# Designing a minibinder for an exposed hydrophobic patch on CheX

A greasy patch with charges around its edge poses an awkward problem: a binder has to cover the nonpolar surface without stranding charged groups away from water. This site on the CheY-P phosphatase CheX from Bacillales was such a patch, with phenylalanines, leucines and methionines lying beside glutamates and lysines. All structures and binding effects here were predicted by computation, not measured at the bench.

Target sequence: MSVKESTHITELLNATIKSINNVITMGNTISKPAIVEHTLHLNYGVLIGFVGEIKGKLIITGELEVFSMIGEKLFGMPLEGEMLKSFTGELGNMIAGGISTDIGNQGVEIDITSPTIIEGDSVLSGYKKGIQLQVQLDEAHHFELSLLIDD

Starting binder, 67 residues: SIRRLLRKVFRVFFRAFRKLRIKNEPVKVKLRLKLGNGEIEVEAIVKNEEELKKLAKKVLKEVKSMQ

Modelled complex:
Amino acid sequence: MSVKESTHITELLNATIKSINNVITMGNTISKPAIVEHTLHLNYGVLIGFVGEIKGKLIITGELEVFSMIGEKLFGMPLEGEMLKSFTGELGNMIAGGISTDIGNQGVEIDITSPTIIEGDSVLSGYKKGIQLQVQLDEAHHFELSLLIDD
Amino acid sequence: SIRRLLRKVFRVFFRAFRKLRIKNEPVKVKLRLKLGNGEIEVEAIVKNEEELKKLAKKVLKEVKSMQ
Repeated sequence: MSVKESTHITELLNATIKSINNVITMGNTISKPAIVEHTLHLNYGVLIGFVGEIKGKLIITGELEVFSMIGEKLFGMPLEGEMLKSFTGELGNMIAGGISTDIGNQGVEIDITSPTIIEGDSVLSGYKKGIQLQVQLDEAHHFELSLLIDD
Repeated sequence: SIRRLLRKVFRVFFRAFRKLRIKNEPVKVKLRLKLGNGEIEVEAIVKNEEELKKLAKKVLKEVKSMQ
């Protein structure tokens, strides 16, 4: 393992935490990072790729009701169906864009891809290294954010 | 498509909410949406989050009715 790789991961994690807090303005608690070693199981979420000096994917996943609650808190109405999926996509885009901007200010250039909504029982594999954060919104509601890094 | 319009709506309002929270100044919201023969055009200055939520809810309801 190299000092460069360790530095980029730390910077990416810090940028991620900052972006979550900038976008998710309701109270939240972000867990310590955990390693995702084998496969990632999800039923609903958004995938955004990043390319450039760091290559990988950002995965935001959780129960539909969690994203509906975030949307309702921000926009004053419950979101469902295509409206909820579009909101989830833009939520991911805002978080990923914040990461890209912050890490770019630190001299690490990356770009993000358009958000892809994932629905249904899915298993994601093939990544080299994965790090996951849990974002707790209240006692009953949380979502996960995973950074899946390529070499 | 309706998905593209919704994404634009959420993007505009996310940015407006952020401006209000960071700068605590009135924010201009300008939005033009077209789907088939239907269109929505909004230009308003909102001074707080309550007004912005009301505007966002109105716009989302109008987009829903375009389906």

The binder's first helix initially laid F10, F13, F14 and F17 across the patch, while R3 and R11 formed salt bridges with target E82 and E90, respectively. Its second helix covered target F75, M77 and M83. Each variant was made from the parent sequence, meaning the best design up to that point. Residues belong to the binder unless marked as the target's.

## The first helix and the patch around target F75

Variant 1 carried F17→L and R18→Q, and gave a predicted gain. Both positions lay on the first helix. The smaller L17 kept contact with target L74 but gave up target F75, which F14 now reached. Q18 grazed target N22 and M94, where arginine had found no steady partner. Leucine may have let the neighbouring ring settle in, though neither substitution was tested alone. Both were carried forward.

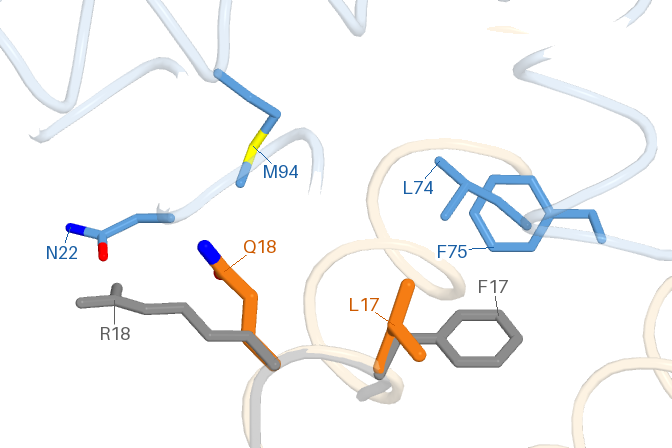
F17→L and R18→Q, with old side chains in gray, new ones in orange, and target N22, L74, F75 and M94 in blue. Dashes in these pictures mark polar contacts in a single prediction; the discussion ignores those that don't recur across predictions.

With K19→H, R21→V, A56→V and M66→L, the modelled interface improved. V21 stayed against target T25 without arginine's hydrogen bond, and V56 on the second helix offered target F75 more nonpolar surface than alanine. L17 and L52 also reached that ring, and F14 added target V23, suggesting a snugger fit overall. Positions 19 and 66 made no steady contact. This became the parent sequence.

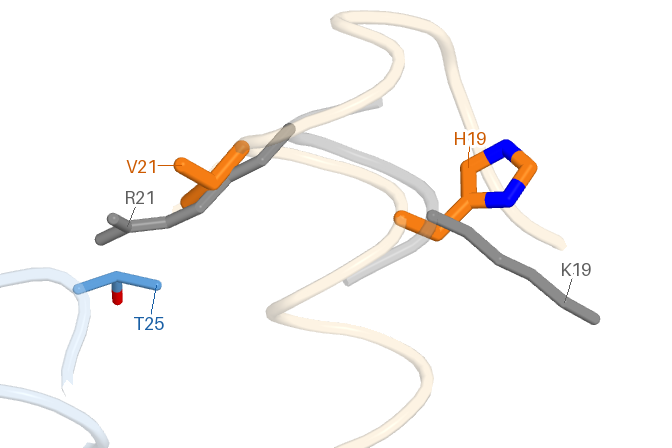
R21→V and K19→H, shown with target T25.

Variant 3 combined R3→E, F13→M, F14→M and V56→L, and predicted affinity was lower. E3 forfeited the salt bridge to target E82, and M14 no longer reached target V23 or L74. M13 held on to target F75 and L56 added target M77, but F10 and L52 lost target F75. A flexible methionine probably filled the patch less fully than a ring, although the charge reversal could also explain the loss.

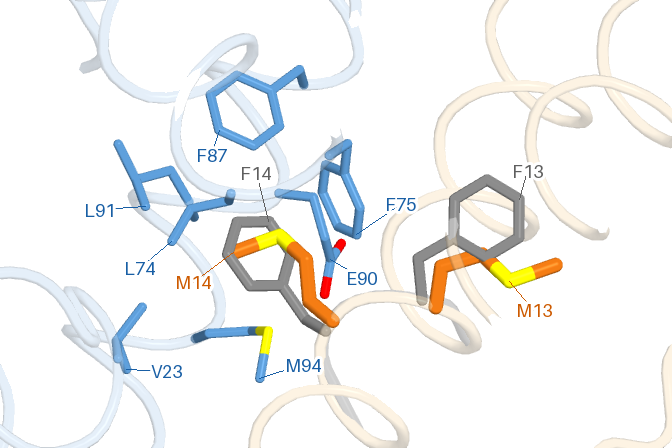
F14→M and F13→M among target V23, L74, F75, F87, E90, L91 and M94.

## The second helix and the end of the first

V21→R, I22→E, K53→R and K64→M together produced a predicted loss. R21 hydrogen-bonded to target T25, including its backbone, while E22 dropped a faint contact with target N22. On the second helix, R53 still met target F75 and G76, and M64 still met target M83, but L52 left target F75. Exposed hydrogen bonds compete with water, so the new ones may have been worth little.

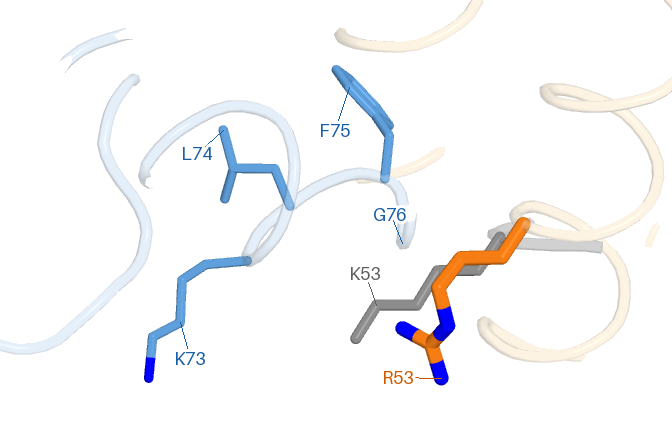
K53→R beside target K73, L74, F75 and G76.

Variant 5 introduced R4→E, N37→D, V56→A and K64→M, a set expected to hurt binding. Positions 4 and 37 had no steady target partner, and M64 preserved the contact with target M83. A56 only brushed target F75, L52 lost that ring, and L6 lost target E82. Removing valine's methyl groups plausibly left the ring less well covered.

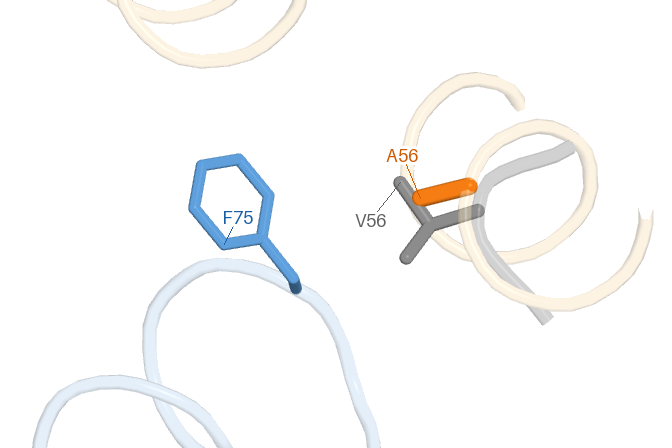
V56→A next to target F75.

After R3→E, V21→R, E43→D and K53→R, the modelled interface deteriorated. Both new arginines hydrogen-bonded to the backbone of target K73, and R21 also bonded to target T25. However, the salt bridge to target E82 disappeared, F10 lost target F75 and M83, and L52 lost target F75. The strand position 43 remained out of contact. Extra hydrogen bonds apparently did not repay the lost packing and charge pairing.

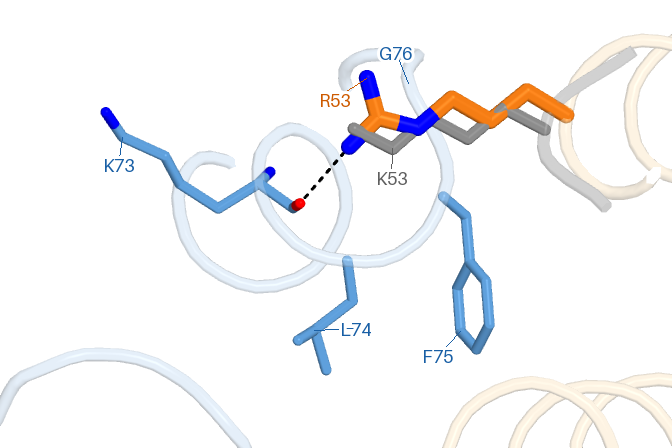
K53→R with the target stretch from K73 to G76.

Variant 7, with R7→K, F14→D, L17→F and V21→E, gave a large predicted loss. No bound arrangement could be modelled reliably, so the new contacts were unknown. In the parent sequence, F14 had nestled among target V23, L74, F75, F87, L91 and M94. Burying a carboxylate there would be costly, making D14 the likeliest culprit, though not a proven one.

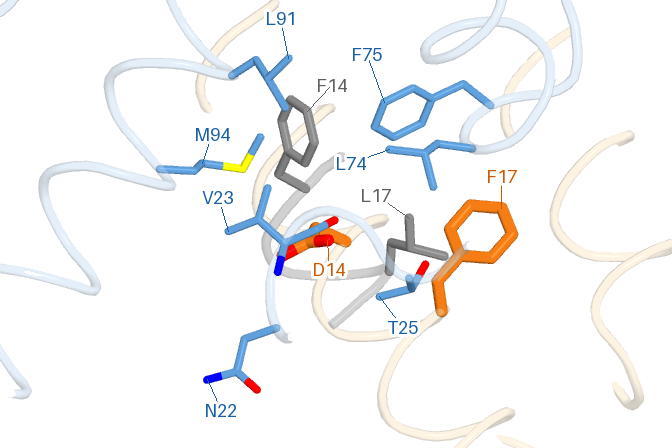
F14→D and L17→F, with target V23, T25, L74, F75, L91 and M94.

## The polar rim and the binder's outer surface

Variant 8 carried I22→K, G38→K, I40→V and K61→E, and its predicted affinity was higher. K22 skimmed target N22 much as isoleucine had. Strand positions 38 and 40 and second-helix position 61 had no steady target contact before or after, and R7 lost target S86. The contacts did not explain this gain. All four substitutions entered the parent sequence.

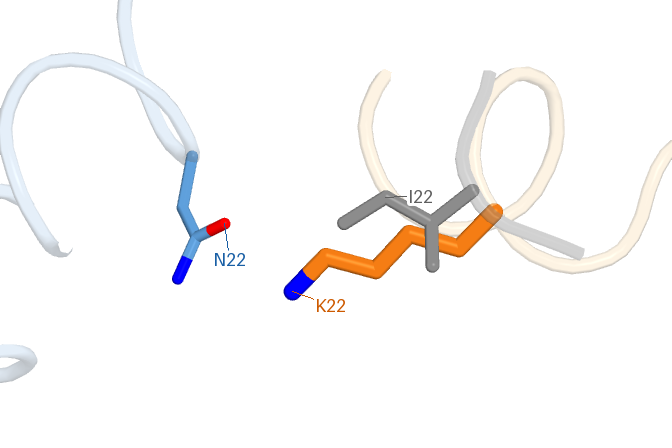
The binder's I22→K beside target N22.

The combination of R3→K, V21→Y, K22→N and K64→I was expected to hurt. K3 kept the positive charge but only glanced off target E82 and S86, with no salt bridge. Y21 and I64 retained target T25 and M83, respectively, while position 22 lost its light touch on the target. Arginine's longer reach may have mattered at position 3.

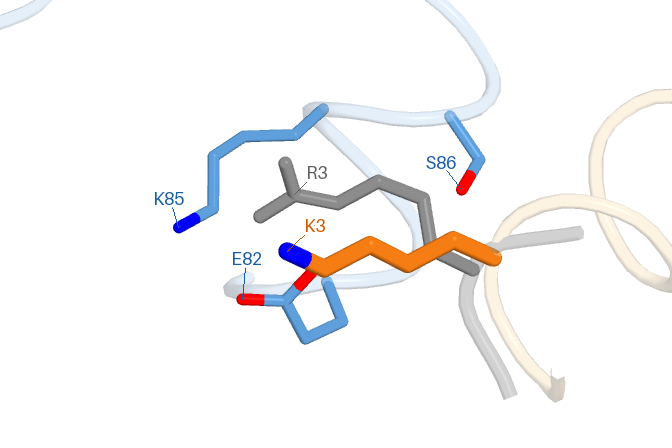
R3→K near target E82, K85 and S86.

In variant 10, L6→Y, R7→Y, L17→I and K57→I led to a predicted loss. Y6 and I17 kept their predecessors' partners. Y7 added target S86 and G89 to its contacts with target E90 and P115, and I57 rested more firmly on target M77 than lysine had. Nothing in these contacts accounted for the result, a reminder that touching more of the target need not improve a design.

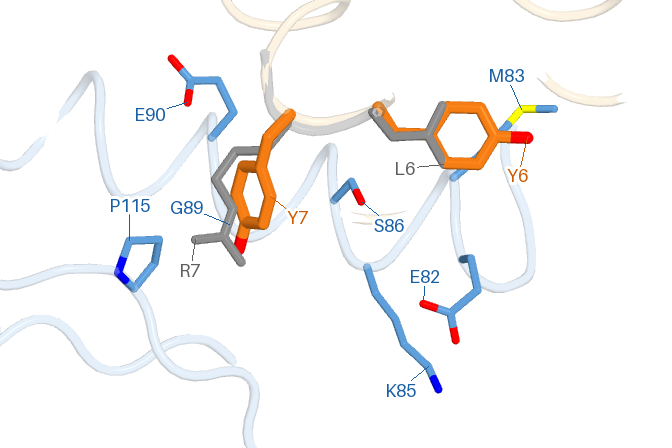
R7→Y and L6→Y alongside target E82, M83, S86, G89, E90 and P115.

## The centre of the patch and its flanks

With F10→L, F14→Q, V21→A and L60→H, predicted affinity was far lower, and the binder could not be placed with confidence. Previously F10 had spanned target F75, L79, M83 and F87, and L60 had covered target M77 and M83. Removing both central rings while adding polar groups probably dismantled the hydrophobic face, but the individual effects could not be separated.

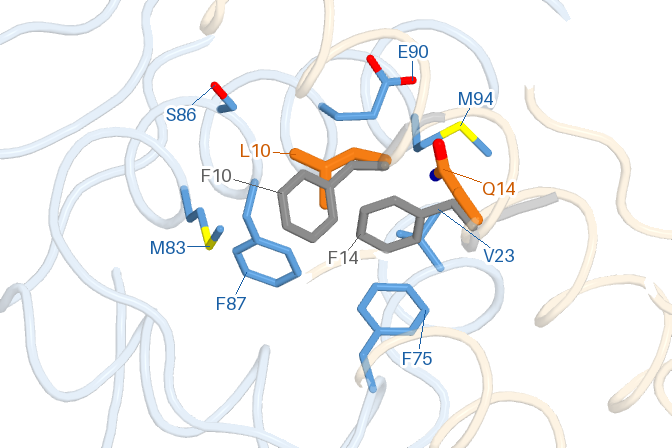
F14→Q and F10→L laid onto the parent's pose, with target V23, F75, M83, F87, E90 and M94.

Variant 12 made the substitutions R11→K, F13→M, K22→E and V56→A, and the modelled interface deteriorated. K11 preserved the salt bridge to target E90, and M13 and A56 both still met target F75. K53 gained target L74, but E22 lost its faint contact and L52 left target F75. As in variant 5, thinner packing around that ring was a possible cause.

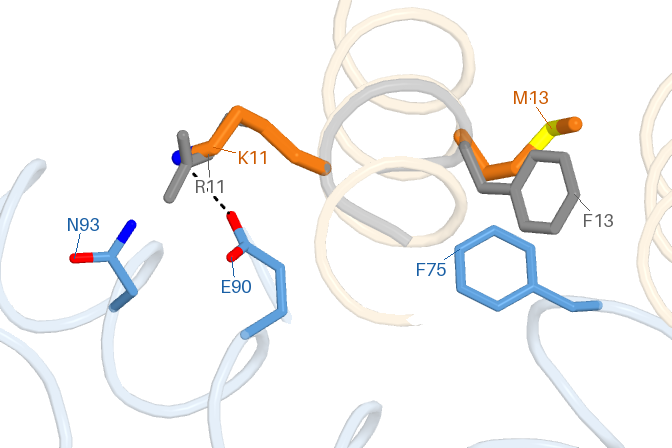
R11→K and F13→M with target F75, E90 and N93.

R3→D, R7→K, V56→W and K64→V brought a large predicted loss. W56 extended beyond target F75 to target M77 and L79, yet F10 lost target F75. D3 traded the salt bridge for a hydrogen bond to target S86, L6 lost target E82, and K7 and V64 made only marginal contact. Tryptophan may have crowded the centre while the other substitutions loosened the rim.

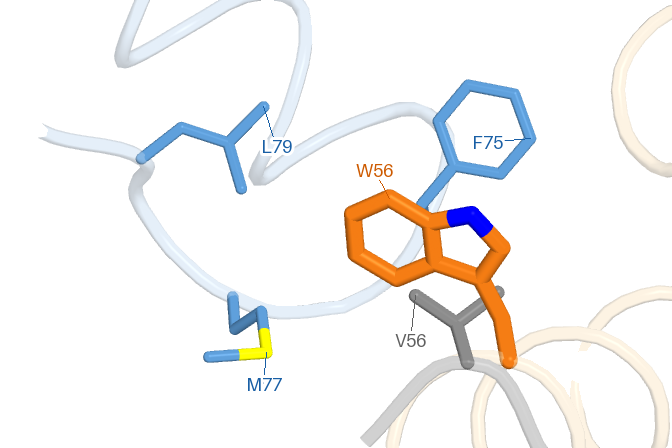
V56→W against target F75, M77 and L79.

Variant 14 combined R3→K, R11→P, L17→F and K64→R, and was expected to hurt binding badly. K3 and P11 still touched target E82 and E90, respectively, but both salt bridges were gone. F17 added target T25, F14 lost target V23, and R64 stayed on target M83. Proline lacks a backbone amide hydrogen, so it may also have distorted the helix between F10 and F14.

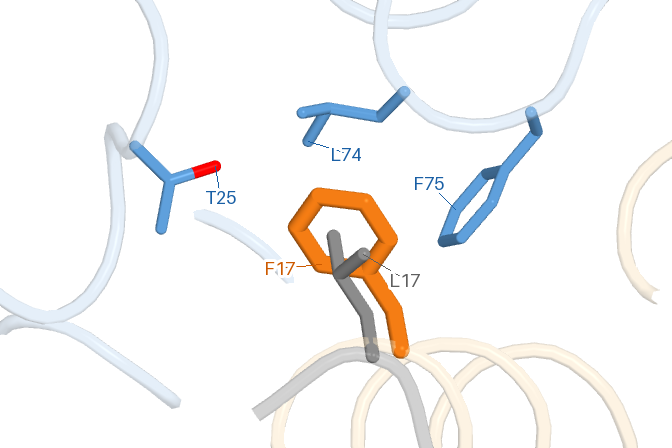
L17→F beside target T25, L74 and F75.

With F13→M, F14→Y, K53→R and V56→T, the modelled interface deteriorated sharply. Y14 hydrogen-bonded to the backbone of target V23 but lost target F87, E90 and L91. The other substituted residues kept their partners, and R3 and R7 gained some contact at the rim. Meanwhile L17 and L52 lost target F75, and V21 lost target T25. Satisfying the new hydroxyl may have drawn the ring out of its seat.

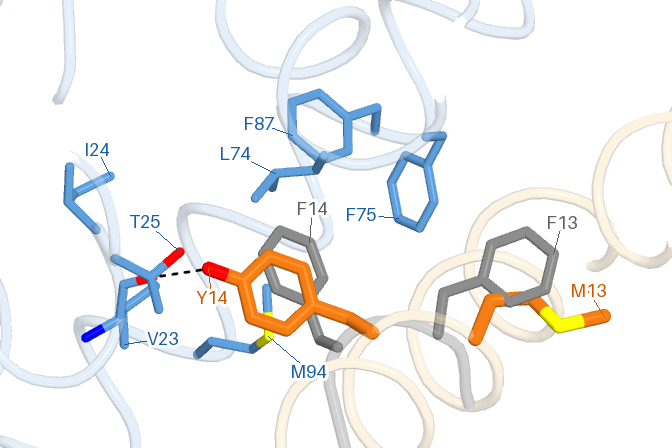
F14→Y and F13→M among target V23, T25, L74, F75, F87 and M94.

Variant 16 introduced R7→W, F10→Y, K53→Y and L60→Y, and the predicted loss was large. It yielded no trustworthy complex from which to read contacts. In the parent sequence, F10 and L60 had both leaned on target M83, with R7 and K53 on the flanks. Larger aromatics at all these positions may simply not have fitted.

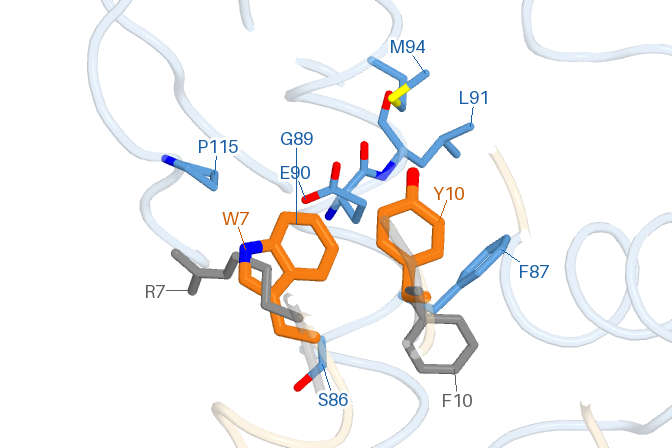
F10→Y and R7→W superimposed on the parent's pose, with target S86, F87, E90, L91, M94 and P115.

For L6→I, R11→V, F14→I and L60→E, predicted affinity was much lower, and the binding geometry was left uncertain. V11 could not replace arginine's salt bridge to target E90, I14 lacked the broad ring, and E60 put a charge where leucine had met target methionines. The added β-branched residues might also have destabilised the first helix.

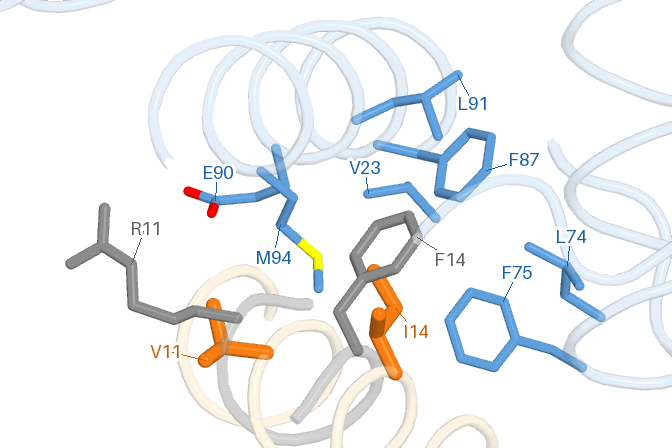
F14→I and R11→V with target V23, L74, F75, F87, E90, L91 and M94.

## What the site wanted from a binder

The best design was variant 8, which also carried the substitutions of variants 1 and 2. Its interface was modelled confidently and represented a large predicted gain over the start.

Final sequence: SIRRLLRKVFRVFFRALQHLVKKNEPVKVKLRLKLGNKEVEVEAIVKNEEELKKLVKKVLEEVKSLQ

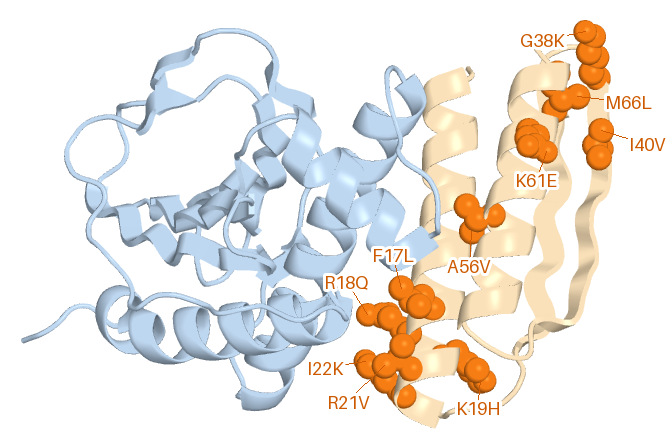
The final complex, with the target in pale blue, the binder in pale orange, and side chains that differ from the start as orange spheres.

The predictions favoured phenylalanines at positions 10 and 14 to carry the centre of the interface, with leucine at 60 over target M77 and M83. Around target F75 they favoured a close nonpolar collar of F13, L17, L52 and V56, and beside target T25 a compact valine at 21. At the rim, they favoured arginine at 3 for target E82 and a positive side chain at 11 for target E90.

Because substitutions always came in groups, each preference remained an inference. The predictions argued against replacing either central ring, even with tyrosine, against polar or charged residues at 14 and 60, and against an acid at 3 or a proline within the first helix. They also disfavoured shrinking or enlarging V56, and trading nonpolar packing for hydrogen bonds at the edge of the patch.